The target is a phosphotransferase: MFVITGIQASGKSTVAQLLAERLPRSVHVRGDGFRRMVVNGRADMTPTPSPEALDQLRLRHRLTATVSEGYTRAGFTVVAQDVILGEHLAEMVAMIKTRPLSVVVLAPRPEVVAEREAARGKNAYDAWAIQQLDHILRRQTPRIGLWLDTSDQTPAETVEDILAHAHSEP

The starting binder is a nanobody (VHH): QVQLQESGGGLVQAGGSLRLSCAASGNIRRTAVMGWYRQAPGKEREFVAAINDDGNTGYADSVKGRFTISRDNAKNTVYLQMNSLKPEDTAVYYCASFLNGYWGQGTQVTVSS

The predicted pose of the binder on its target:
Amino acid sequence: MFVITGIQASGKSTVAQLLAERLPRSVHVRGDGFRRMVVNGRADMTPTPSPEALDQLRLRHRLTATVSEGYTRAGFTVVAQDVILGEHLAEMVAMIKTRPLSVVVLAPRPEVVAEREAARGKNAYDAWAIQQLDHILRRQTPRIGLWLDTSDQTPAETVEDILAHAHSEP
Amino acid sequence: QVQLQESGGGLVQAGGSLRLSCAASGNIRRTAVMGWYRQAPGKEREFVAAINDDGNTGYADSVKGRFTISRDNAKNTVYLQMNSLKPEDTAVYYCASFLNGYWGQGTQVTVSS
């Protein structure tokens, strides 16, 4: 099983999809899909989230773990992808019973993330907010798994590094 | 858990100054980015200023040049120096940590004309 995380616009969804396409029996579990399933009462994450937004984020991570266990029992390799920052990464890893487990943190330089976000025309986070999310990722997130600076990589090159690391683990 | 304790609010005349403090305790790893928000009666809570543990700062346009955020990492305390106060700065000021959504109790700032 793989867990792909990073800040918004770090390329998580593209990398997770391409990684899953390289596997013989695979599922791409998108954490944002569970968020979008909430029809009424959805509370989205912000830099200073409400208690309800944090509860829904933890619920989304728990649902990801549960769904991933179901597909694993059915003989699929799961690639789970979401925004999992700070202690939420350790909490997510603790929920997952599947082994082997490869955790991947996409950590491109924050200026590259800001350029990608601006090019997409998104205004959810400005350049300063992106820098603070990157700072939180690097300062508050436990050093679990493979941390990749993807600033100068294609998604395909990132997938090759992920596969090479998973093969070489003890 | 993080506990945030605010102090330094009060009544001040327009053009005056106040200094707010926010002392953080508990799991200080969750305080890499700290900030101040404010809420006036009948309005939504709005961003004022933030600082990370490297001293990088950001300000709302309405307070640039008048407010200064600073941080003492040894004391786990964040400060908001508020100068040239205006009646429109009247609000409850809240300290917050980013990501984990910890908030202080709020401290009242009242600016009289």

The site combines a helical surface, running from target W128 to Q140, with a loop containing P47 and T48. The binder's CDR2 meets W128, Q132, H135 and R139, its CDR1 reaches E87, I136 and Q140, and its CDR3 lies against the loop. Numbering is sequential along each chain, not an antibody scheme.

All structures and changes in binding here come from computation, not experiment. Each variant is built on the reference, the best design so far, and its replacements carry forward only if it outperforms that reference.

## Variant 1: positions 99, 100 and 101

With L to F at position 99, N to H at 100 and G to Y at 101, the binder underperforms the starting design in silico. In the reference, L99 packs against target L85 and I136, while N100 and G101 only graze P49 and L54. The variant has no reliable pose. Enlarging neighbouring CDR3 residues together may crowd the loop, but none can be singled out.

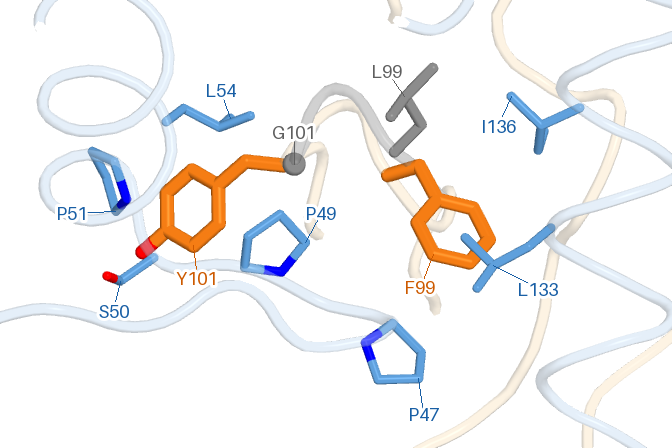
L to F at 99 and G to Y at 101 near target P47, P49, L54 and I136, with old side chains gray, new ones orange and target residues blue. Throughout, dashed lines are the polar contacts of just the one model drawn; only those that persist from model to model count as bonds in the text.

## Variant 2: positions 33, 54 and 56

Replacing V with F at position 33, D with S at 54 and N with D at 56 gives a variant that underperforms badly in silico. Binder V33 normally packs on target Q132 and I136, D54 pairs with R139, and N56 hydrogen-bonds to W128 and Q132. Serine cannot form that salt bridge and phenylalanine may not fit, though the pose is too uncertain to tell.

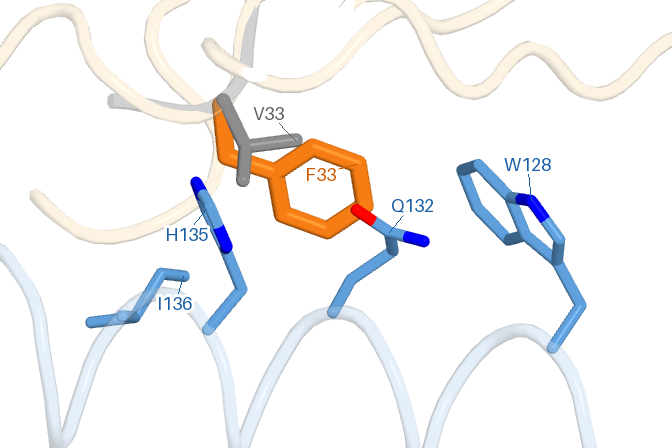
V to F at 33, overlaid on the reference pose, with target W128, Q132, H135 and I136.

## Variant 3: positions 32 and 98

A to V at position 32 and F to R at 98 together underperform by a wide margin in silico. In the reference, A32 sits against target Q140, and F98 against P47, T48 and W128. No dependable pose emerges, but a charged arginine seems poorly suited to that largely nonpolar patch.

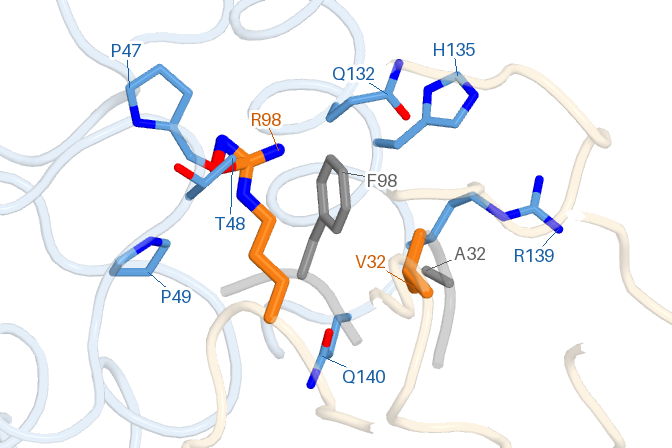
F to R at 98 and A to V at 32, with target P47, T48, R139 and Q140.

## Variant 4: positions 54, 96 and 101

This variant carries D to L at position 54, A to V at 96 and G to F at 101, and it heavily underperforms in silico. Leucine removes the charge facing target R139, while the other replacements add bulk where the binder skims T48, P49 and L54. Either could matter, and the placement is unresolved.

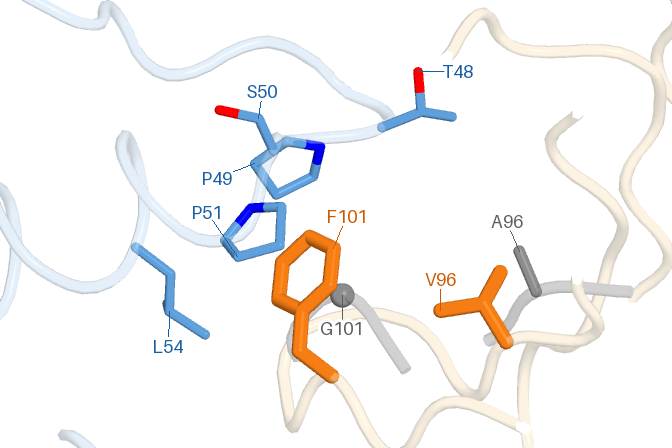
G to F at 101 and A to V at 96 beside target T48, P49 and L54.

## Variant 5: positions 53 and 100

Given D to E at position 53 and N to G at 100, the design underperforms sharply in silico. Binder D53 engages target H135 and R139; glutamate keeps the charge but may overshoot them. Glycine could also loosen CDR3. Without a trustworthy pose, both ideas remain conjecture.

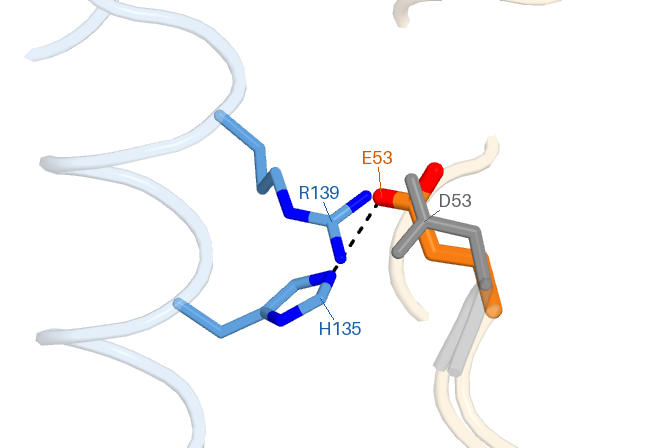
D to E at 53 with target H135 and R139.

## Variant 6: positions 30, 58 and 97

Here we have R to F at position 30, G to Y at 58 and S to D at 97, and the variant greatly underperforms in silico. Phenylalanine gives up the salt bridge to target E87, tyrosine brings a large ring near W128, and aspartate puts a charge near T48. The model settles on no clear pose, leaving the cause open.

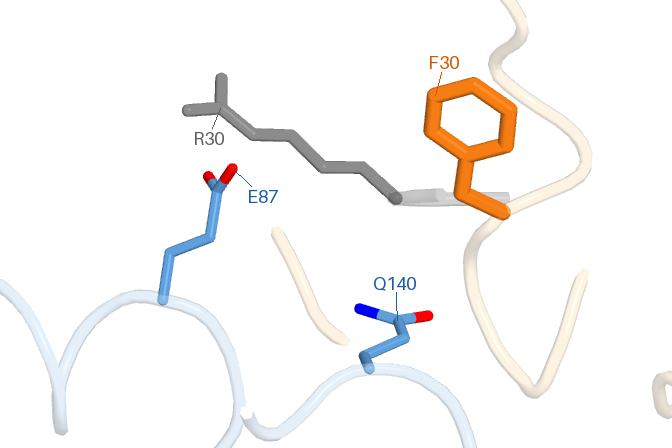
R to F at 30, overlaid on the reference pose, with target E87 and Q140.

## Variant 7: positions 32 and 57

A to V at position 32, paired with T to I at 57, outperforms the reference in silico and takes its place. Where alanine met target Q140, valine packs across H135, R139 and Q140, although the backbone hydrogen bond is no longer seen. Binder I57 keeps its backbone bond to target W128, and framework F47 now packs on that ring. Fuller packing is a plausible explanation, and valine's acceptance here points to R98 as the trouble in variant 3.

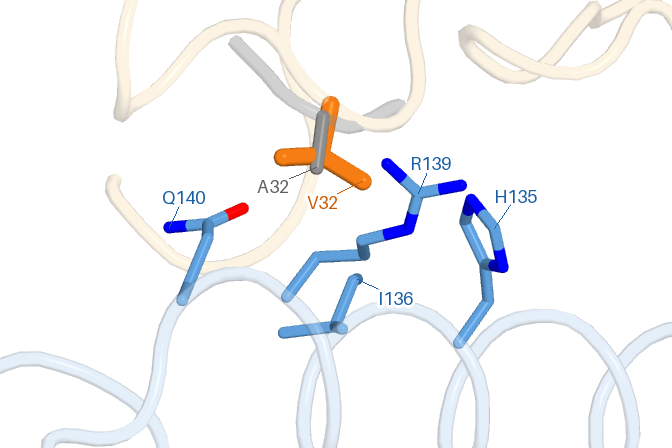
A to V at 32 against target H135, I136, R139 and Q140.

## Variant 8: positions 30, 98 and 99

With R to L at position 30, F to M at 98 and L to F at 99, the variant outperforms in silico and becomes the reference. Binder F99 keeps the backbone hydrogen bond to target P47, and its ring packs among P47, Q132, L133 and I136, bridging loop and helix. M98 makes lighter contact than phenylalanine did, binder F47 leaves W128, and the salt bridge to E87 goes. The new ring may outweigh these losses, perhaps helped by a flexible neighbour it lacked in variant 1, but its contribution is not isolated.

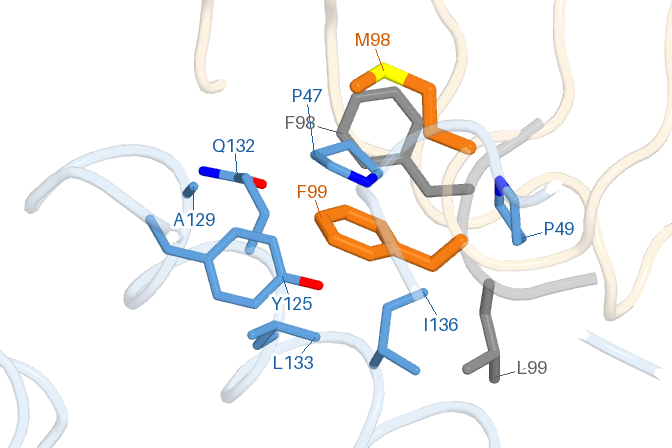
L to F at 99 and F to M at 98 among target P47, Y125, Q132, L133 and I136.

## Variant 9: positions 57 and 99

I to T at position 57 and F to G at 99 make the binder underperform severely in silico. No convincing pose remains. I57 was only brushing target W128, whereas F99 filled the space between P47 and I136, so losing the ring is the likelier cause.

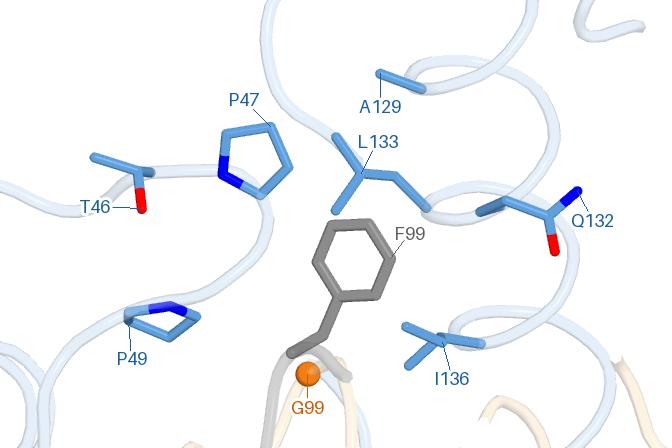
F to G at 99, with target P47, Q132, L133 and I136.

## Variant 10: positions 29, 54 and 100

The replacements are R to H at position 29, D to T at 54 and N to L at 100, and the result underperforms markedly in silico. T54 loses the salt bridge to target R139, and L100 cannot make the hydrogen bond to Q140 that N100 now has in the reference. Binder V32 also loses packing on H135 and I136. A new backbone bond from H29 to Q140 apparently fails to compensate.

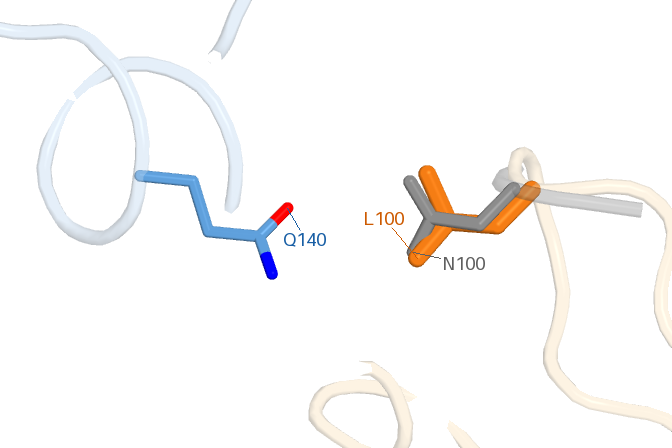
N to L at 100 beside target Q140.

## Variant 11: positions 29 and 58

R to Y at position 29 with G to L at 58 performs about level with the reference in silico, so neither is kept. Y29, like arginine, hardly reaches target Q140. Leucine packs on target Y125 and W128, where glycine offered almost nothing, and binder V33, Y37 and F47 gain contacts with those rings. The contacts do not explain why this brings no gain.

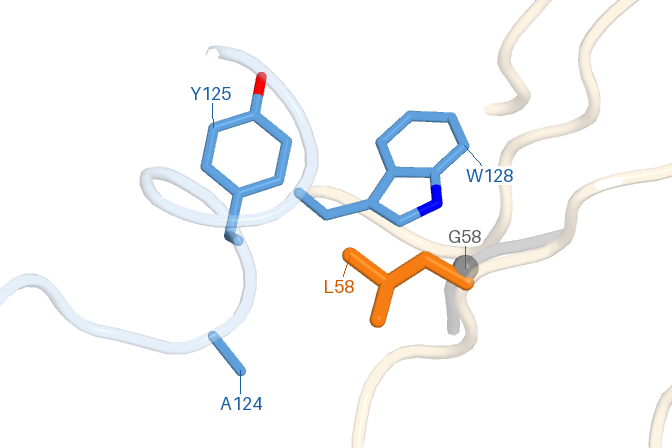
G to L at 58 with target A124, Y125 and W128.

## Variant 12: positions 29 and 57

Taking R to Q at position 29 and I to T at 57, the variant roughly matches the reference in silico and is set aside. Q29 stays peripheral, and T57 bonds to target W128 through its backbone. This tolerance of threonine suggests that V32 drove the gain in variant 7, and G99 the loss in variant 9.

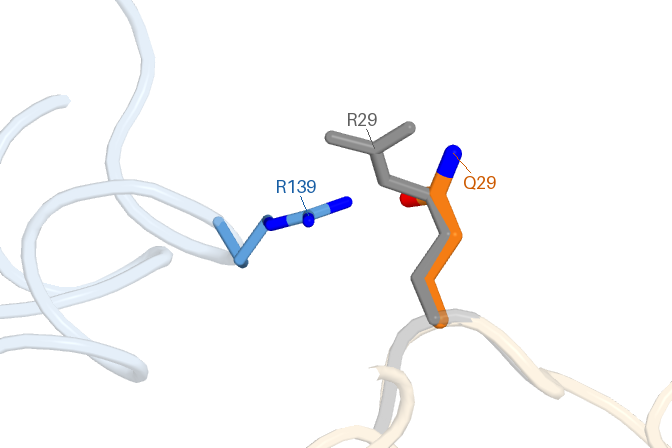
R to Q at 29 near target R139.

## Variant 13: positions 28 and 58

I to T at position 28 and G to I at 58 yield a variant that outperforms in silico, making it the new reference. Position 28 has no persistent target contact with either residue. I58 packs on target A124, Y125 and W128; binder V33 gains W128, F47 packs on Y125, and Y37 hydrogen-bonds to Y125, while N56 loses its bond to Q132. Leucine did much the same without packing on A124, so isoleucine's branched shape may fit better, though an indirect effect of T28 is possible.

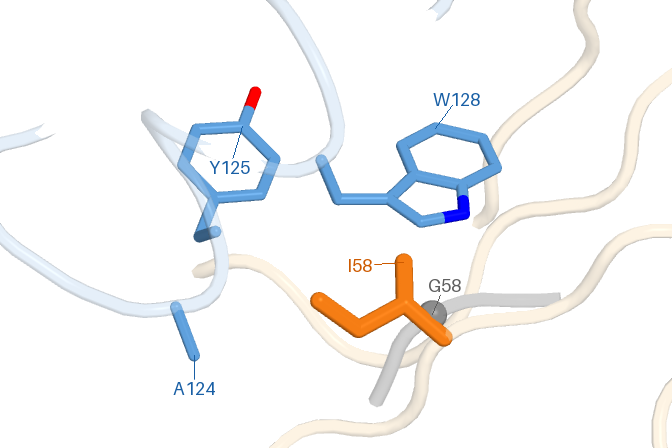
G to I at 58 against target A124, Y125 and W128.

## Variant 14: positions 51 and 52

With I to T at position 51 and N to D at 52, the design substantially underperforms in silico. T51 loses a faint contact with target W128. D52 hydrogen-bonds to both Q132 and H135, but binder D54 loses its salt bridge to R139 and N56 its bond to W128. Another carboxylate beside D53 and D54 may distort CDR2, as might a polar residue at the usually buried position 51.

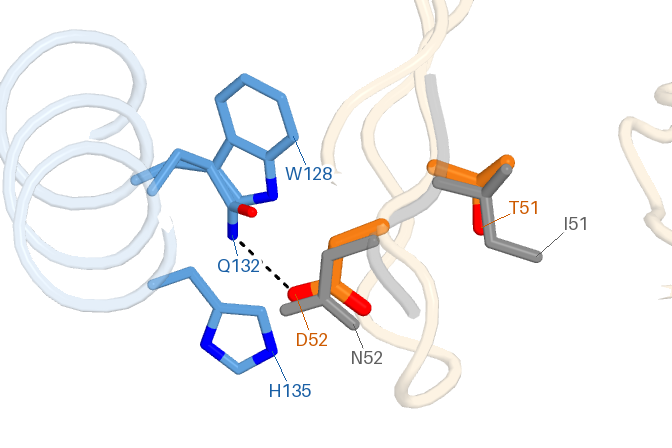
N to D at 52 and I to T at 51, with target W128, Q132 and H135.

## Variant 15: positions 54, 58 and 100

D to T at position 54, I to G at 58 and N to I at 100 combine to underperform heavily in silico. The binder gives up the salt bridge from 54 to target R139, the packing of 58 on A124, Y125 and W128, and the hydrogen bond from 100 to Q140. New hydrogen bonds from binder R29, N56 and I57 do not appear to make up for this.

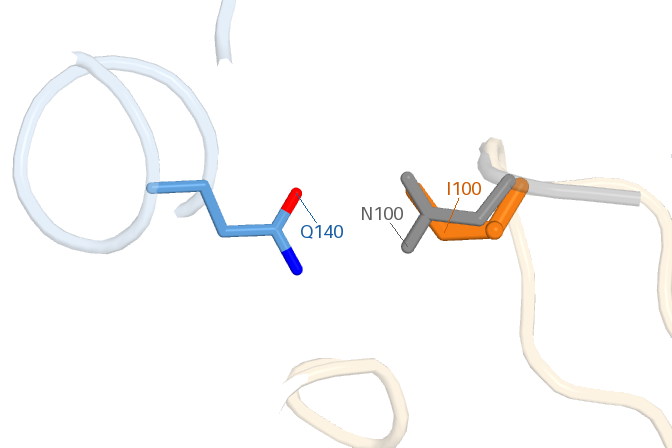
N to I at 100 beside target Q140.

## Variant 16: positions 56 and 98

Changing N to Y at position 56 and M to T at 98, we get a variant that underperforms by far in silico. Y56 loses the hydrogen bond to target W128. Methionine, by now packed on Y125 and W128, gives way to a threonine that bonds to the P47 backbone. Binder Y37 gains bonds to that loop too, while V32 and V33 lose helical packing. Polar contacts with the loop seem a poor trade for covering the helix.

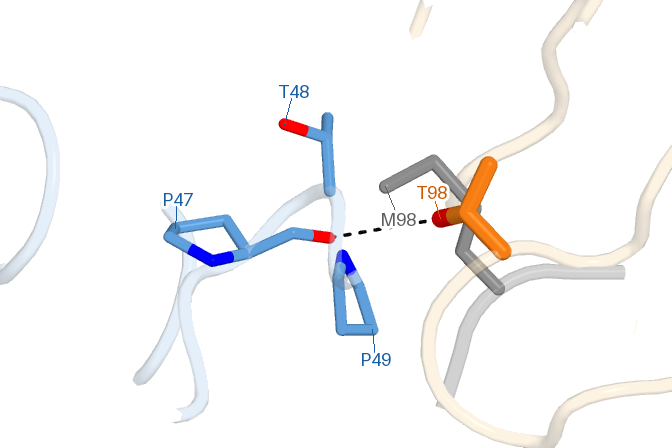
M to T at 98 with target P47, T48 and P49, the reference binder overlaid on the variant's pose.

## Variant 17: positions 52 and 101

The variant with N to Y at position 52 and G to V at 101 strongly underperforms in silico. Its placement is uncertain. Tyrosine may be too large where N52 fits against target Q132 and H135, and valine may strain CDR3 near P49 and L54.

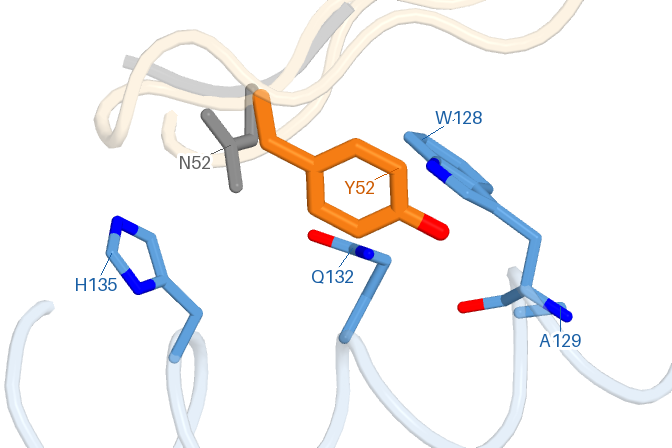
N to Y at 52, overlaid on the reference pose, with target W128, Q132 and H135.

## Variant 18: positions 50 and 101

A to T at position 50 and G to S at 101 underperform drastically in silico, with no credible pose. Binder A50 lies against target W128, perhaps leaving no room for threonine. G101 hardly contacts the target, so any need for glycine may reflect backbone shape.

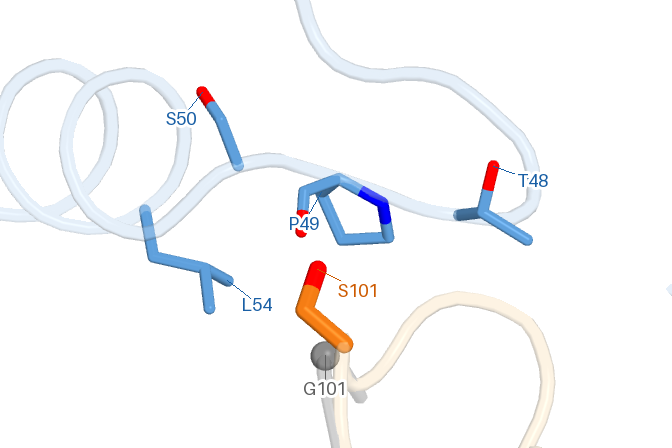
G to S at 101, overlaid on the reference pose, with target T48, P49 and L54.

## What this target wants

The best design is variant 13, which far outperforms the start in silico and has a confidently predicted interface. It carries T28, L30, V32, I57, I58, M98 and F99: QVQLQESGGGLVQAGGSLRLSCAASGNTRLTVVMGWYRQAPGKEREFVAAINDDGNIIYADSVKGRFTISRDNAKNTVYLQMNSLKPEDTAVYYCASMFNGYWGQGTQVTVSS

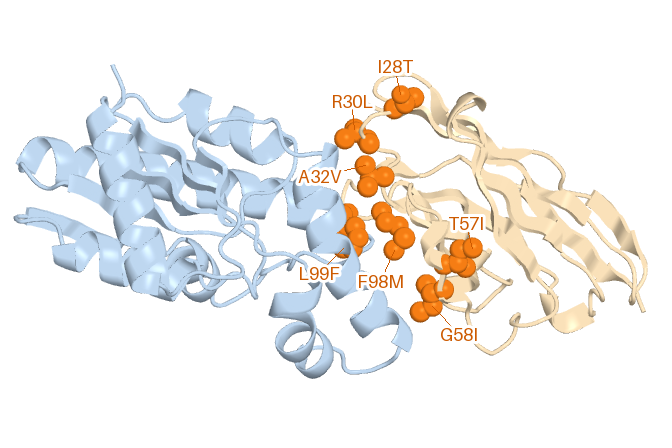
The final complex, target pale blue and binder pale orange, with side chains that differ from the start as orange spheres.

The predictions favor nonpolar coverage of the helical surface: valines at binder 32 and 33, a small A50 against target W128, I58 and M98 on Y125 and W128, and an aromatic ring at 99 between P47 and I136. Framework Y37, F47 and W103 add contacts with Y125 and T48.

Around this core they favor short polar side chains: binder N52 for target Q132, D53 and D54 for H135 and R139, N56 for W128 and N100 for Q140. Positions 29 and 57 tolerate some variety, and the salt bridge to E87 appears dispensable.

They argue against removing the charge at 54, stripping the ring from 99, putting a charged or small polar residue at 98, and replacing N52, N100 or G101. Each of these was tried only alongside other replacements, so the warnings are inferences.